The target was a bacterial metal-binding protein.

Target sequence: MPSLSFVVEEGGTGMPTPFEAQLREAGVYEYGEVSPGDIEFTQEVRELCKANKCGLYGKTWACPPAVGTVEECRLRCLCYKTMLVFSGKYDIARPFDYKAMHSGMVDFRRVARNVGAAARDHWSDFLLLANEGCDTCEVCTYPDSPCRFPEKFHAALEGYGIYVFKLARQAGLRYDNGDLTITFFGALLHN

Starting minibinder sequence: MNKVMQEFLERIQAMLDSGKATREELEDMHNFLTDIAYPYQPTPEQIEYGDELIAEIEEQLEALN

Every structure and every effect on binding described here was computed, not measured.

The first mutant was I12L+Y38K. I12, in the binder's first helix, lay against target F96, while Y38, in the second, rested on target K53 and C54 and hydrogen-bonded to their backbone. The result was a large predicted loss. No reliable binding mode emerged, so the new contacts were unknown, although a lysine placed beside K53 may have been repelled.

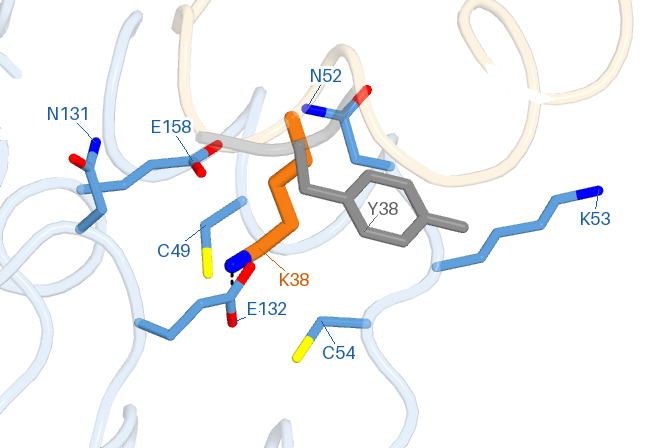
Y38K near target K53 and C54, with the old side chain in gray, the new one in orange and target residues in blue. Only one of the repeated predictions is pictured each time, with dashes for its possible hydrogen bonds; the text goes by what most predictions agree on, which may be fewer bonds.

In N2S+D35L, both original residues touched and hydrogen-bonded to a target tyrosine: the N-terminal N2 to Y175, and D35, in the second helix, to Y98. The calculation disfavored the pair. S2 made a backbone hydrogen bond to target Y163 instead, and L35 kept the contact with Y98 but could not hydrogen-bond to it. Binder P39 also lost its backbone bond to target N131. These polar links probably mattered.

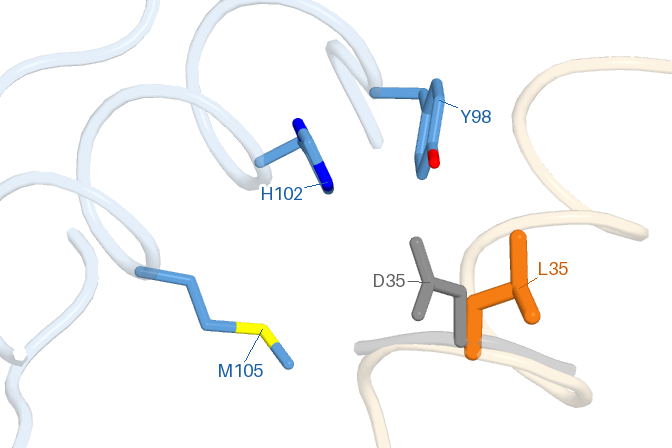
D35L beside target Y98, H102 and M105.

R11L+Q41N altered two separate sites. R11, in the first helix, lay across target P95 and F96 and formed a salt bridge with D179. Q41, in the loop after the second helix, touched target E158, Y163 and V164 and hydrogen-bonded to the backbone of I162 and V164. A large loss was predicted. L11 kept the packing without the salt bridge, while N41 bonded to E158 and V164 but no longer to I162. Asparagine, one methylene shorter, may have lacked the reach that this backbone site required.

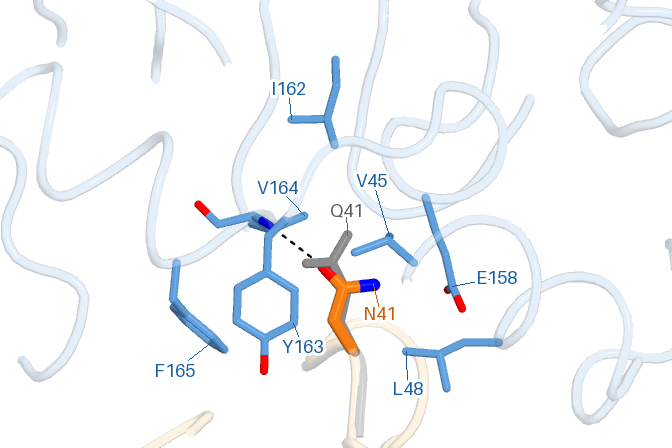
Q41N among target E158, I162, Y163 and V164.

M1H+P42L changed loop residues that only grazed the target, M1 at Y163 and P42 at L48. This mutant gave a predicted loss. The new residues remained peripheral, but binder D28 lost contact with target Y98, and P39 with target F184. The local contacts explained little; removing proline may have loosened the loop.

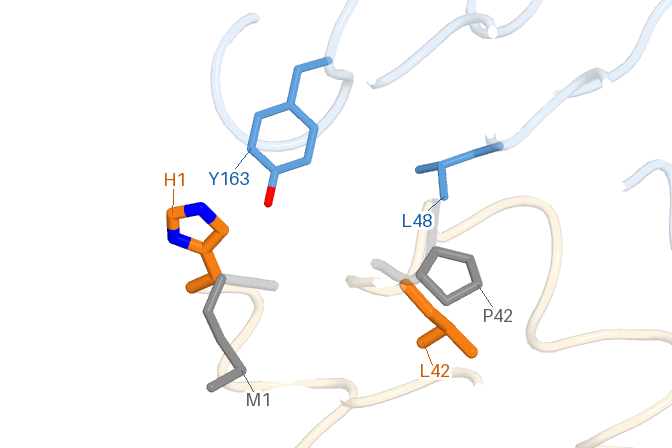
M1H and P42L with target Y163 and L48.

Y40N+D51N replaced Y40, which ended the second helix, lay against target Y175 and hydrogen-bonded to the backbone of T183, and D51, which formed a salt bridge from the third helix to target K53. It was strongly disfavored by the calculation. N40 scarcely reached Y175, and N51 offered K53 only a neutral hydrogen bond. Lost aromatic surface, lost charge pairing or both could have been responsible.

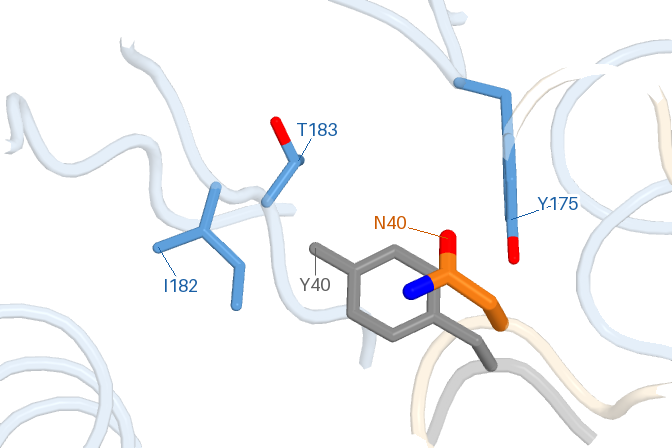
Y40N near target Y175, I182 and T183.

Next came P39D+I47M. P39, late in the second helix, touched target N131, E132 and F184 and made a backbone hydrogen bond to N131; I47, in the third helix, brushed target L48 and A51. Predicted binding was essentially unchanged. D39 kept the backbone bond but left F184 and brought its negative charge close to E132, while M47 stayed marginal. A new contact between binder Y40 and target I182 may have offset these costs.

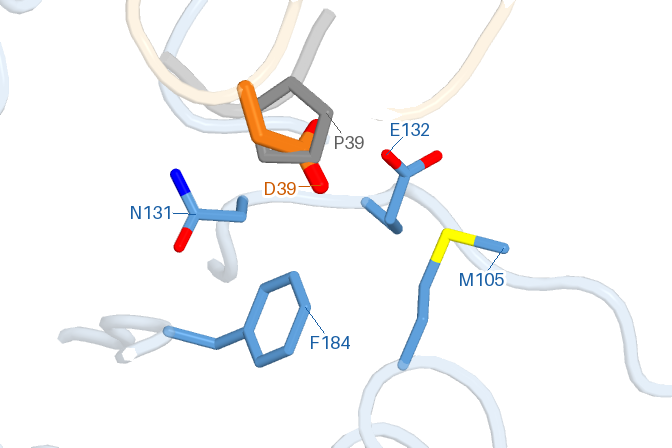
P39D beside target N131, E132 and F184.

R11N+Q41W returned to the arginine paired with target D179 and the glutamine bonded to the backbone of target I162 and V164. The predicted loss was large. N11 touched only F96. W41 packed broadly and hydrogen-bonded to E158, but the backbone bonds vanished, and binder P39 parted from target N131. Bulk seemed a poor replacement for a well-placed amide, although R11N may have contributed.

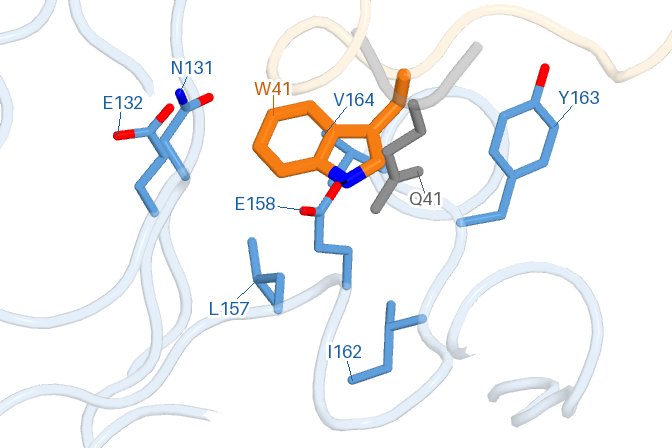
Q41W among target N131, E158, I162, Y163 and V164.

N31W+Y38S changed two residues of the second helix, N31 against target Y98 and Y38 against target K53 and C54. The calculation disfavored it heavily. W31 reached no new partner, and S38 left K53 and C54, merely skimming E158. Losing the contact with K53 was one plausible cause, and an ill-fitting tryptophan another.

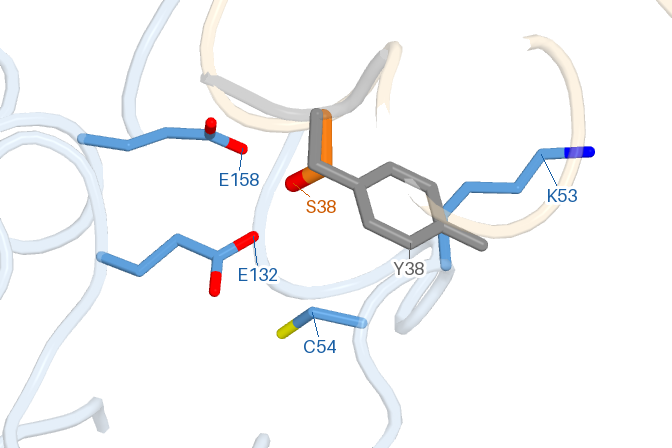
Y38S near target K53, C54 and E158.

I12L+P39Y combined substitutions at the isoleucine on target F96 and the proline on target N131, E132 and F184. It produced a predicted gain and became the running best, carrying both substitutions forward. L12 still touched F96. Y39 gave up the backbone bond to N131 but kept the packing, reached target M105 and hydrogen-bonded to E132, while binder E24 lost a salt bridge to target R94. Tyrosine likely suited this mixed site, with a ring for its nonpolar side and a hydroxyl for the carboxylate, though neither substitution was tested alone. The tolerance of I12L also pointed to Y38K as the trouble in the first mutant.

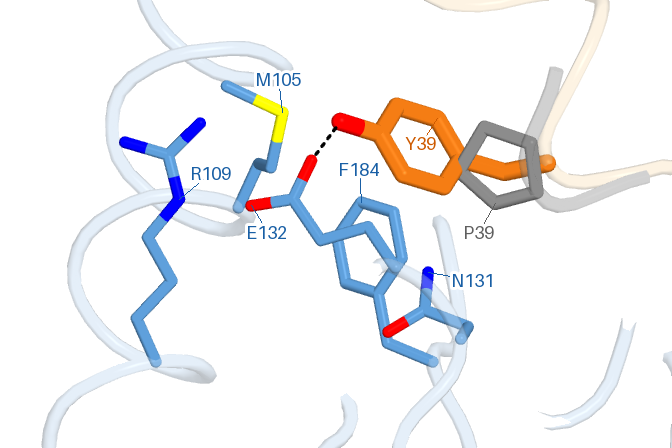
P39Y among target M105, N131, E132 and F184.

On this background, R11Y+F32E replaced the arginine spanning target P95, F96 and D179, and F32, which lay in the second helix against target F96 and M101. A large predicted loss followed, and the complex could not be modelled with confidence. Burying a carboxylate against these nonpolar residues would be costly, which made F32E the likelier cause.

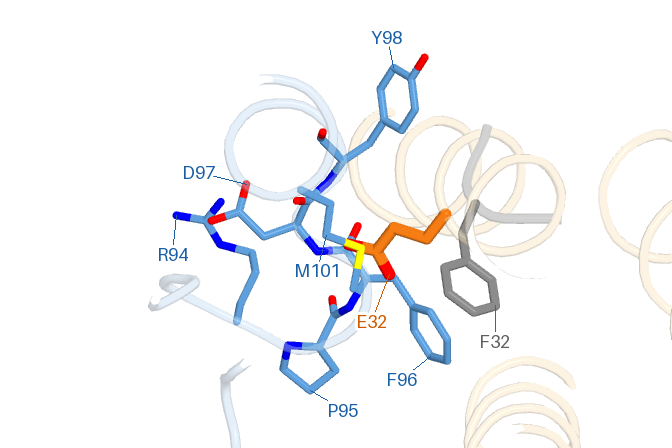
F32E laid onto the earlier design's pose, near target F96, Y98 and M101.

R11N+N31G shortened R11, which lay along target P95 and F96 and paired with D179, and N31, which touched target Y98. The mutant was strongly disfavored by the calculation. N11 and G31 hardly met F96 and Y98, although the salt bridge from binder E24 to target R94 returned. Both rings probably lost useful cover, and glycine may also have destabilized the helix.

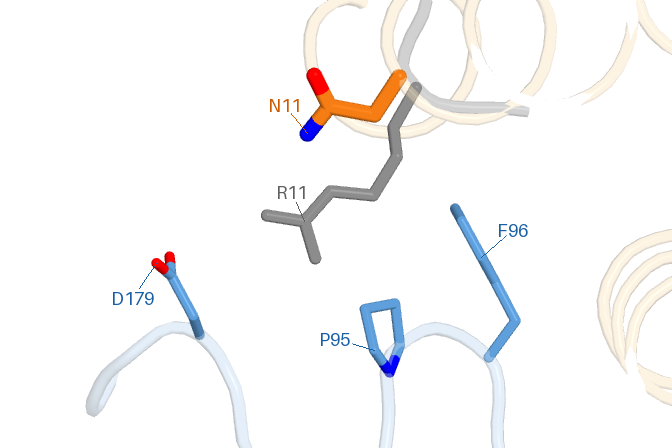
R11N near target P95, F96 and D179.

R11M+N31D varied the same residues and hence the same contacts, at target P95, F96, D179 and Y98. Here the calculation gave a loss. M11 retained the packing on P95 and F96 without the salt bridge, and D31 still touched Y98. The missing salt bridge may have counted, but so may the added negative charge near Y98 and its acidic neighbor, target D97.

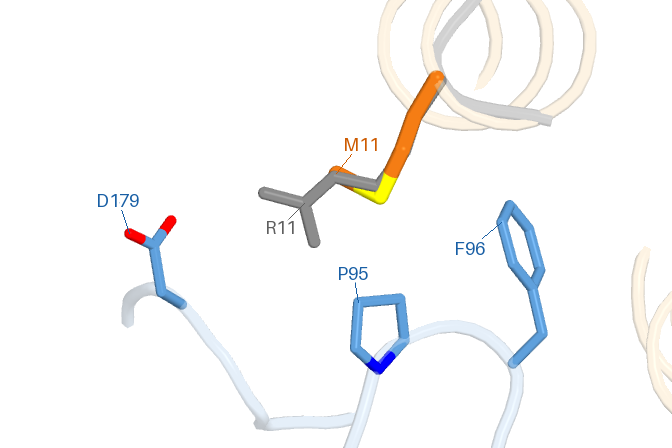
R11M beside target P95, F96 and D179.

I36L+Y40F made two conservative changes in the second helix, where I36 touched target Y98, M101 and M105, and Y40 now touched target Y175 and I182. The outcome was a predicted loss. L36 kept the same partners, whereas F40 held I182 but lost Y175. The hydroxyl may have helped position the ring, or leucine may have fitted less well than a β-branched residue.

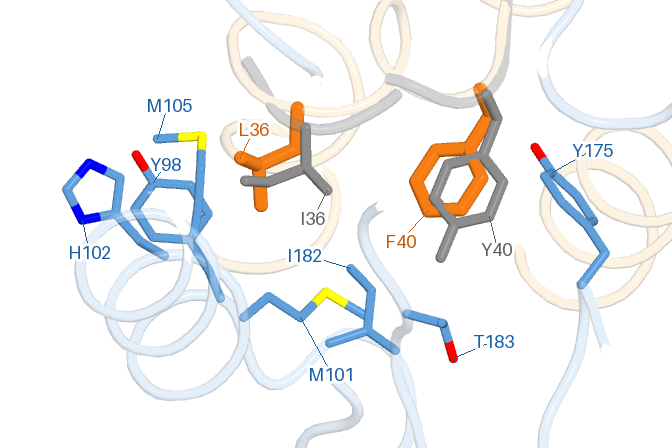
I36L and Y40F with target Y98, M101, M105, Y175 and I182.

M1V+I36F paired the terminal methionine, which grazed target Y163, with the isoleucine against target Y98, M101 and M105. The calculation returned a large loss. V1 remained peripheral, while F36 extended its contacts to target H102 and F184. Touching more residues did not mean fitting better, and the ring probably crowded the site.

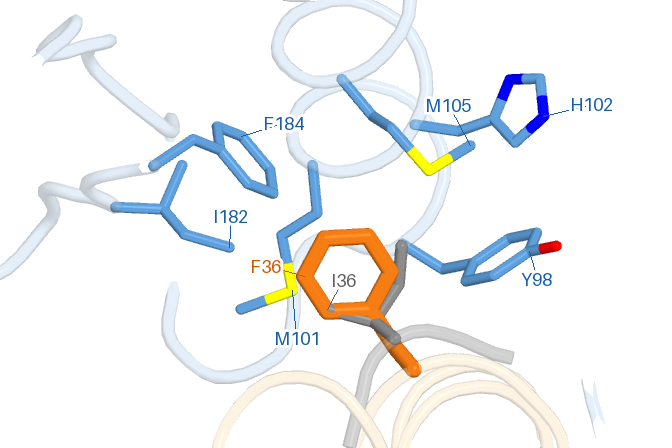
I36F among target Y98, M101, H102, M105 and F184.

F8N+Y38P removed two aromatic residues, F8 from the first helix against target F96 and Y38, which by now touched only target K53. The calculation favored this mutant, and it became the running best with both substitutions retained. N8 and P38 kept the same partners, so the contacts did not explain the gain. Proline may have stabilized the turn at the end of the second helix, standing in for the one removed from position 39.

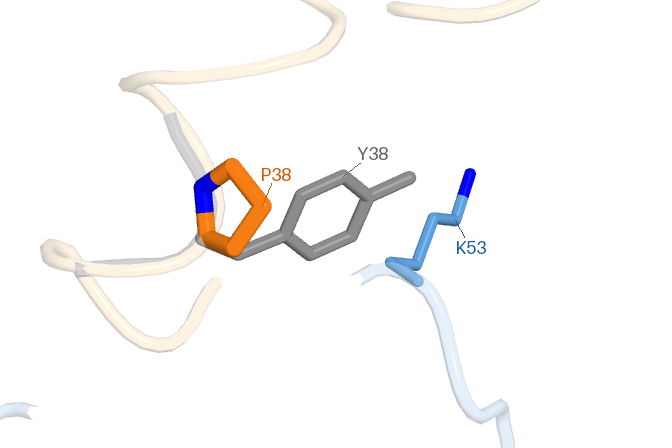
Y38P beside target K53.

R11L+I36V then changed the arginine on target P95, F96 and D179 and the isoleucine, now against target Y98 and M101. It was neither favored nor disfavored. L11 kept its packing without the salt bridge, and the smaller, still β-branched V36 kept its partners. The salt bridge thus appeared dispensable in this background, which made Q41N the stronger suspect in R11L+Q41N.

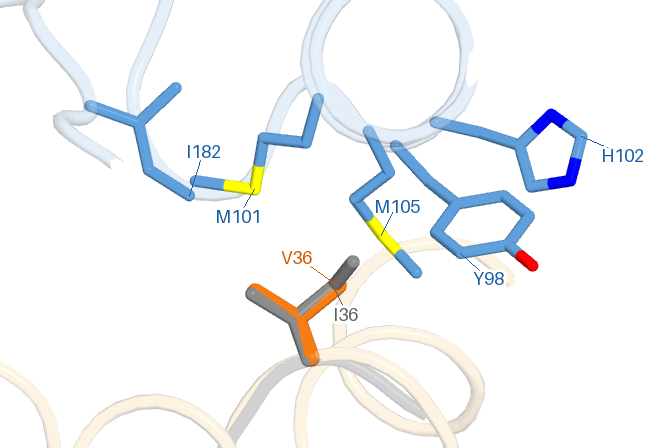
I36V near target Y98, M101 and M105.

In L12A+N31L, the original residues touched target F96 and Y98, respectively. No appreciable change was predicted. A12 and L31 preserved those contacts, and binder D28 gained one with F96. Position 12 apparently needed little bulk, and position 31 did not seem to need its amide.

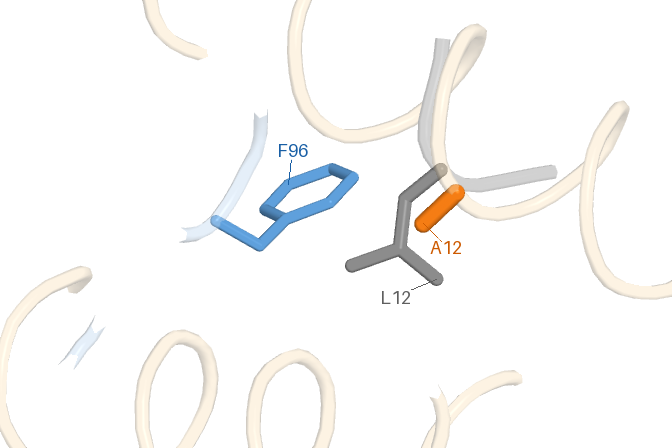
L12A beside target F96.

L12M+P44N altered the leucine on target F96 and P44, a third-helix residue with no persistent target contact. The prediction stayed about level with the running best. M12 touched F96 and N44 remained off the interface, while binder D28 met F96 but also approached the like charge of target D97. Position 12 again seemed tolerant of different nonpolar side chains.

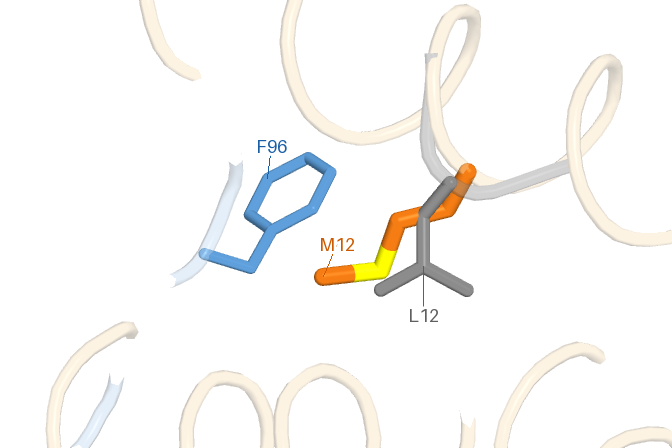
L12M beside target F96.

The best design overall was therefore F8N+I12L+Y38P+P39Y, which had a confidently modelled interface and a large predicted gain over the starting binder.

Final sequence: MNKVMQENLERLQAMLDSGKATREELEDMHNFLTDIAPYYQPTPEQIEYGDELIAEIEEQLEALN

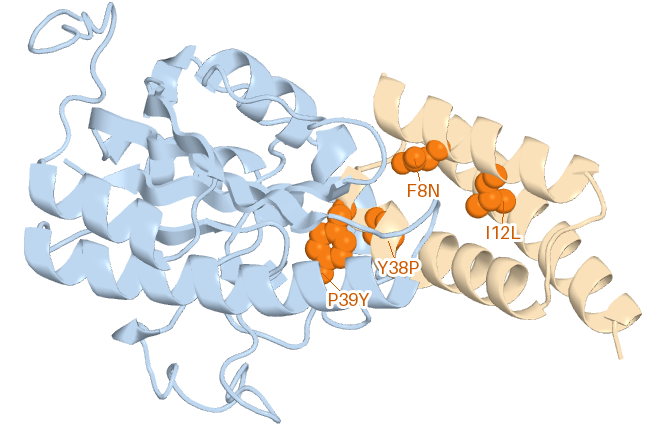
The final complex, with the target in pale blue, the binder in pale orange and the side chains that differ from the start as orange spheres.

Because substitutions came in pairs, the preferences of single positions remained inferences. The predictions favored nonpolar cover for target F96, Y98 and M101, supplied by binder F32 and a compact, β-branched residue at 36, with D35 hydrogen-bonding to Y98. Position 11 did best with arginine or leucine against target P95 and F96, and position 12 accepted several nonpolar sizes. Around the end of the second helix, the calculation favored P38 by target K53, Y39 reaching M105, E132 and F184, Y40 against Y175, and Q41 bonding to the backbone of I162 and V164. The best design also kept binder N2 on target Y175 and binder D51 paired with K53. The substitutions to avoid were those found in disfavored mutants, chiefly a charge at 32, an aromatic ring at 36, lysine or serine at 38, asparagine at 11, glycine, aspartate or tryptophan at 31, and the replacements tried for Y40 and Q41.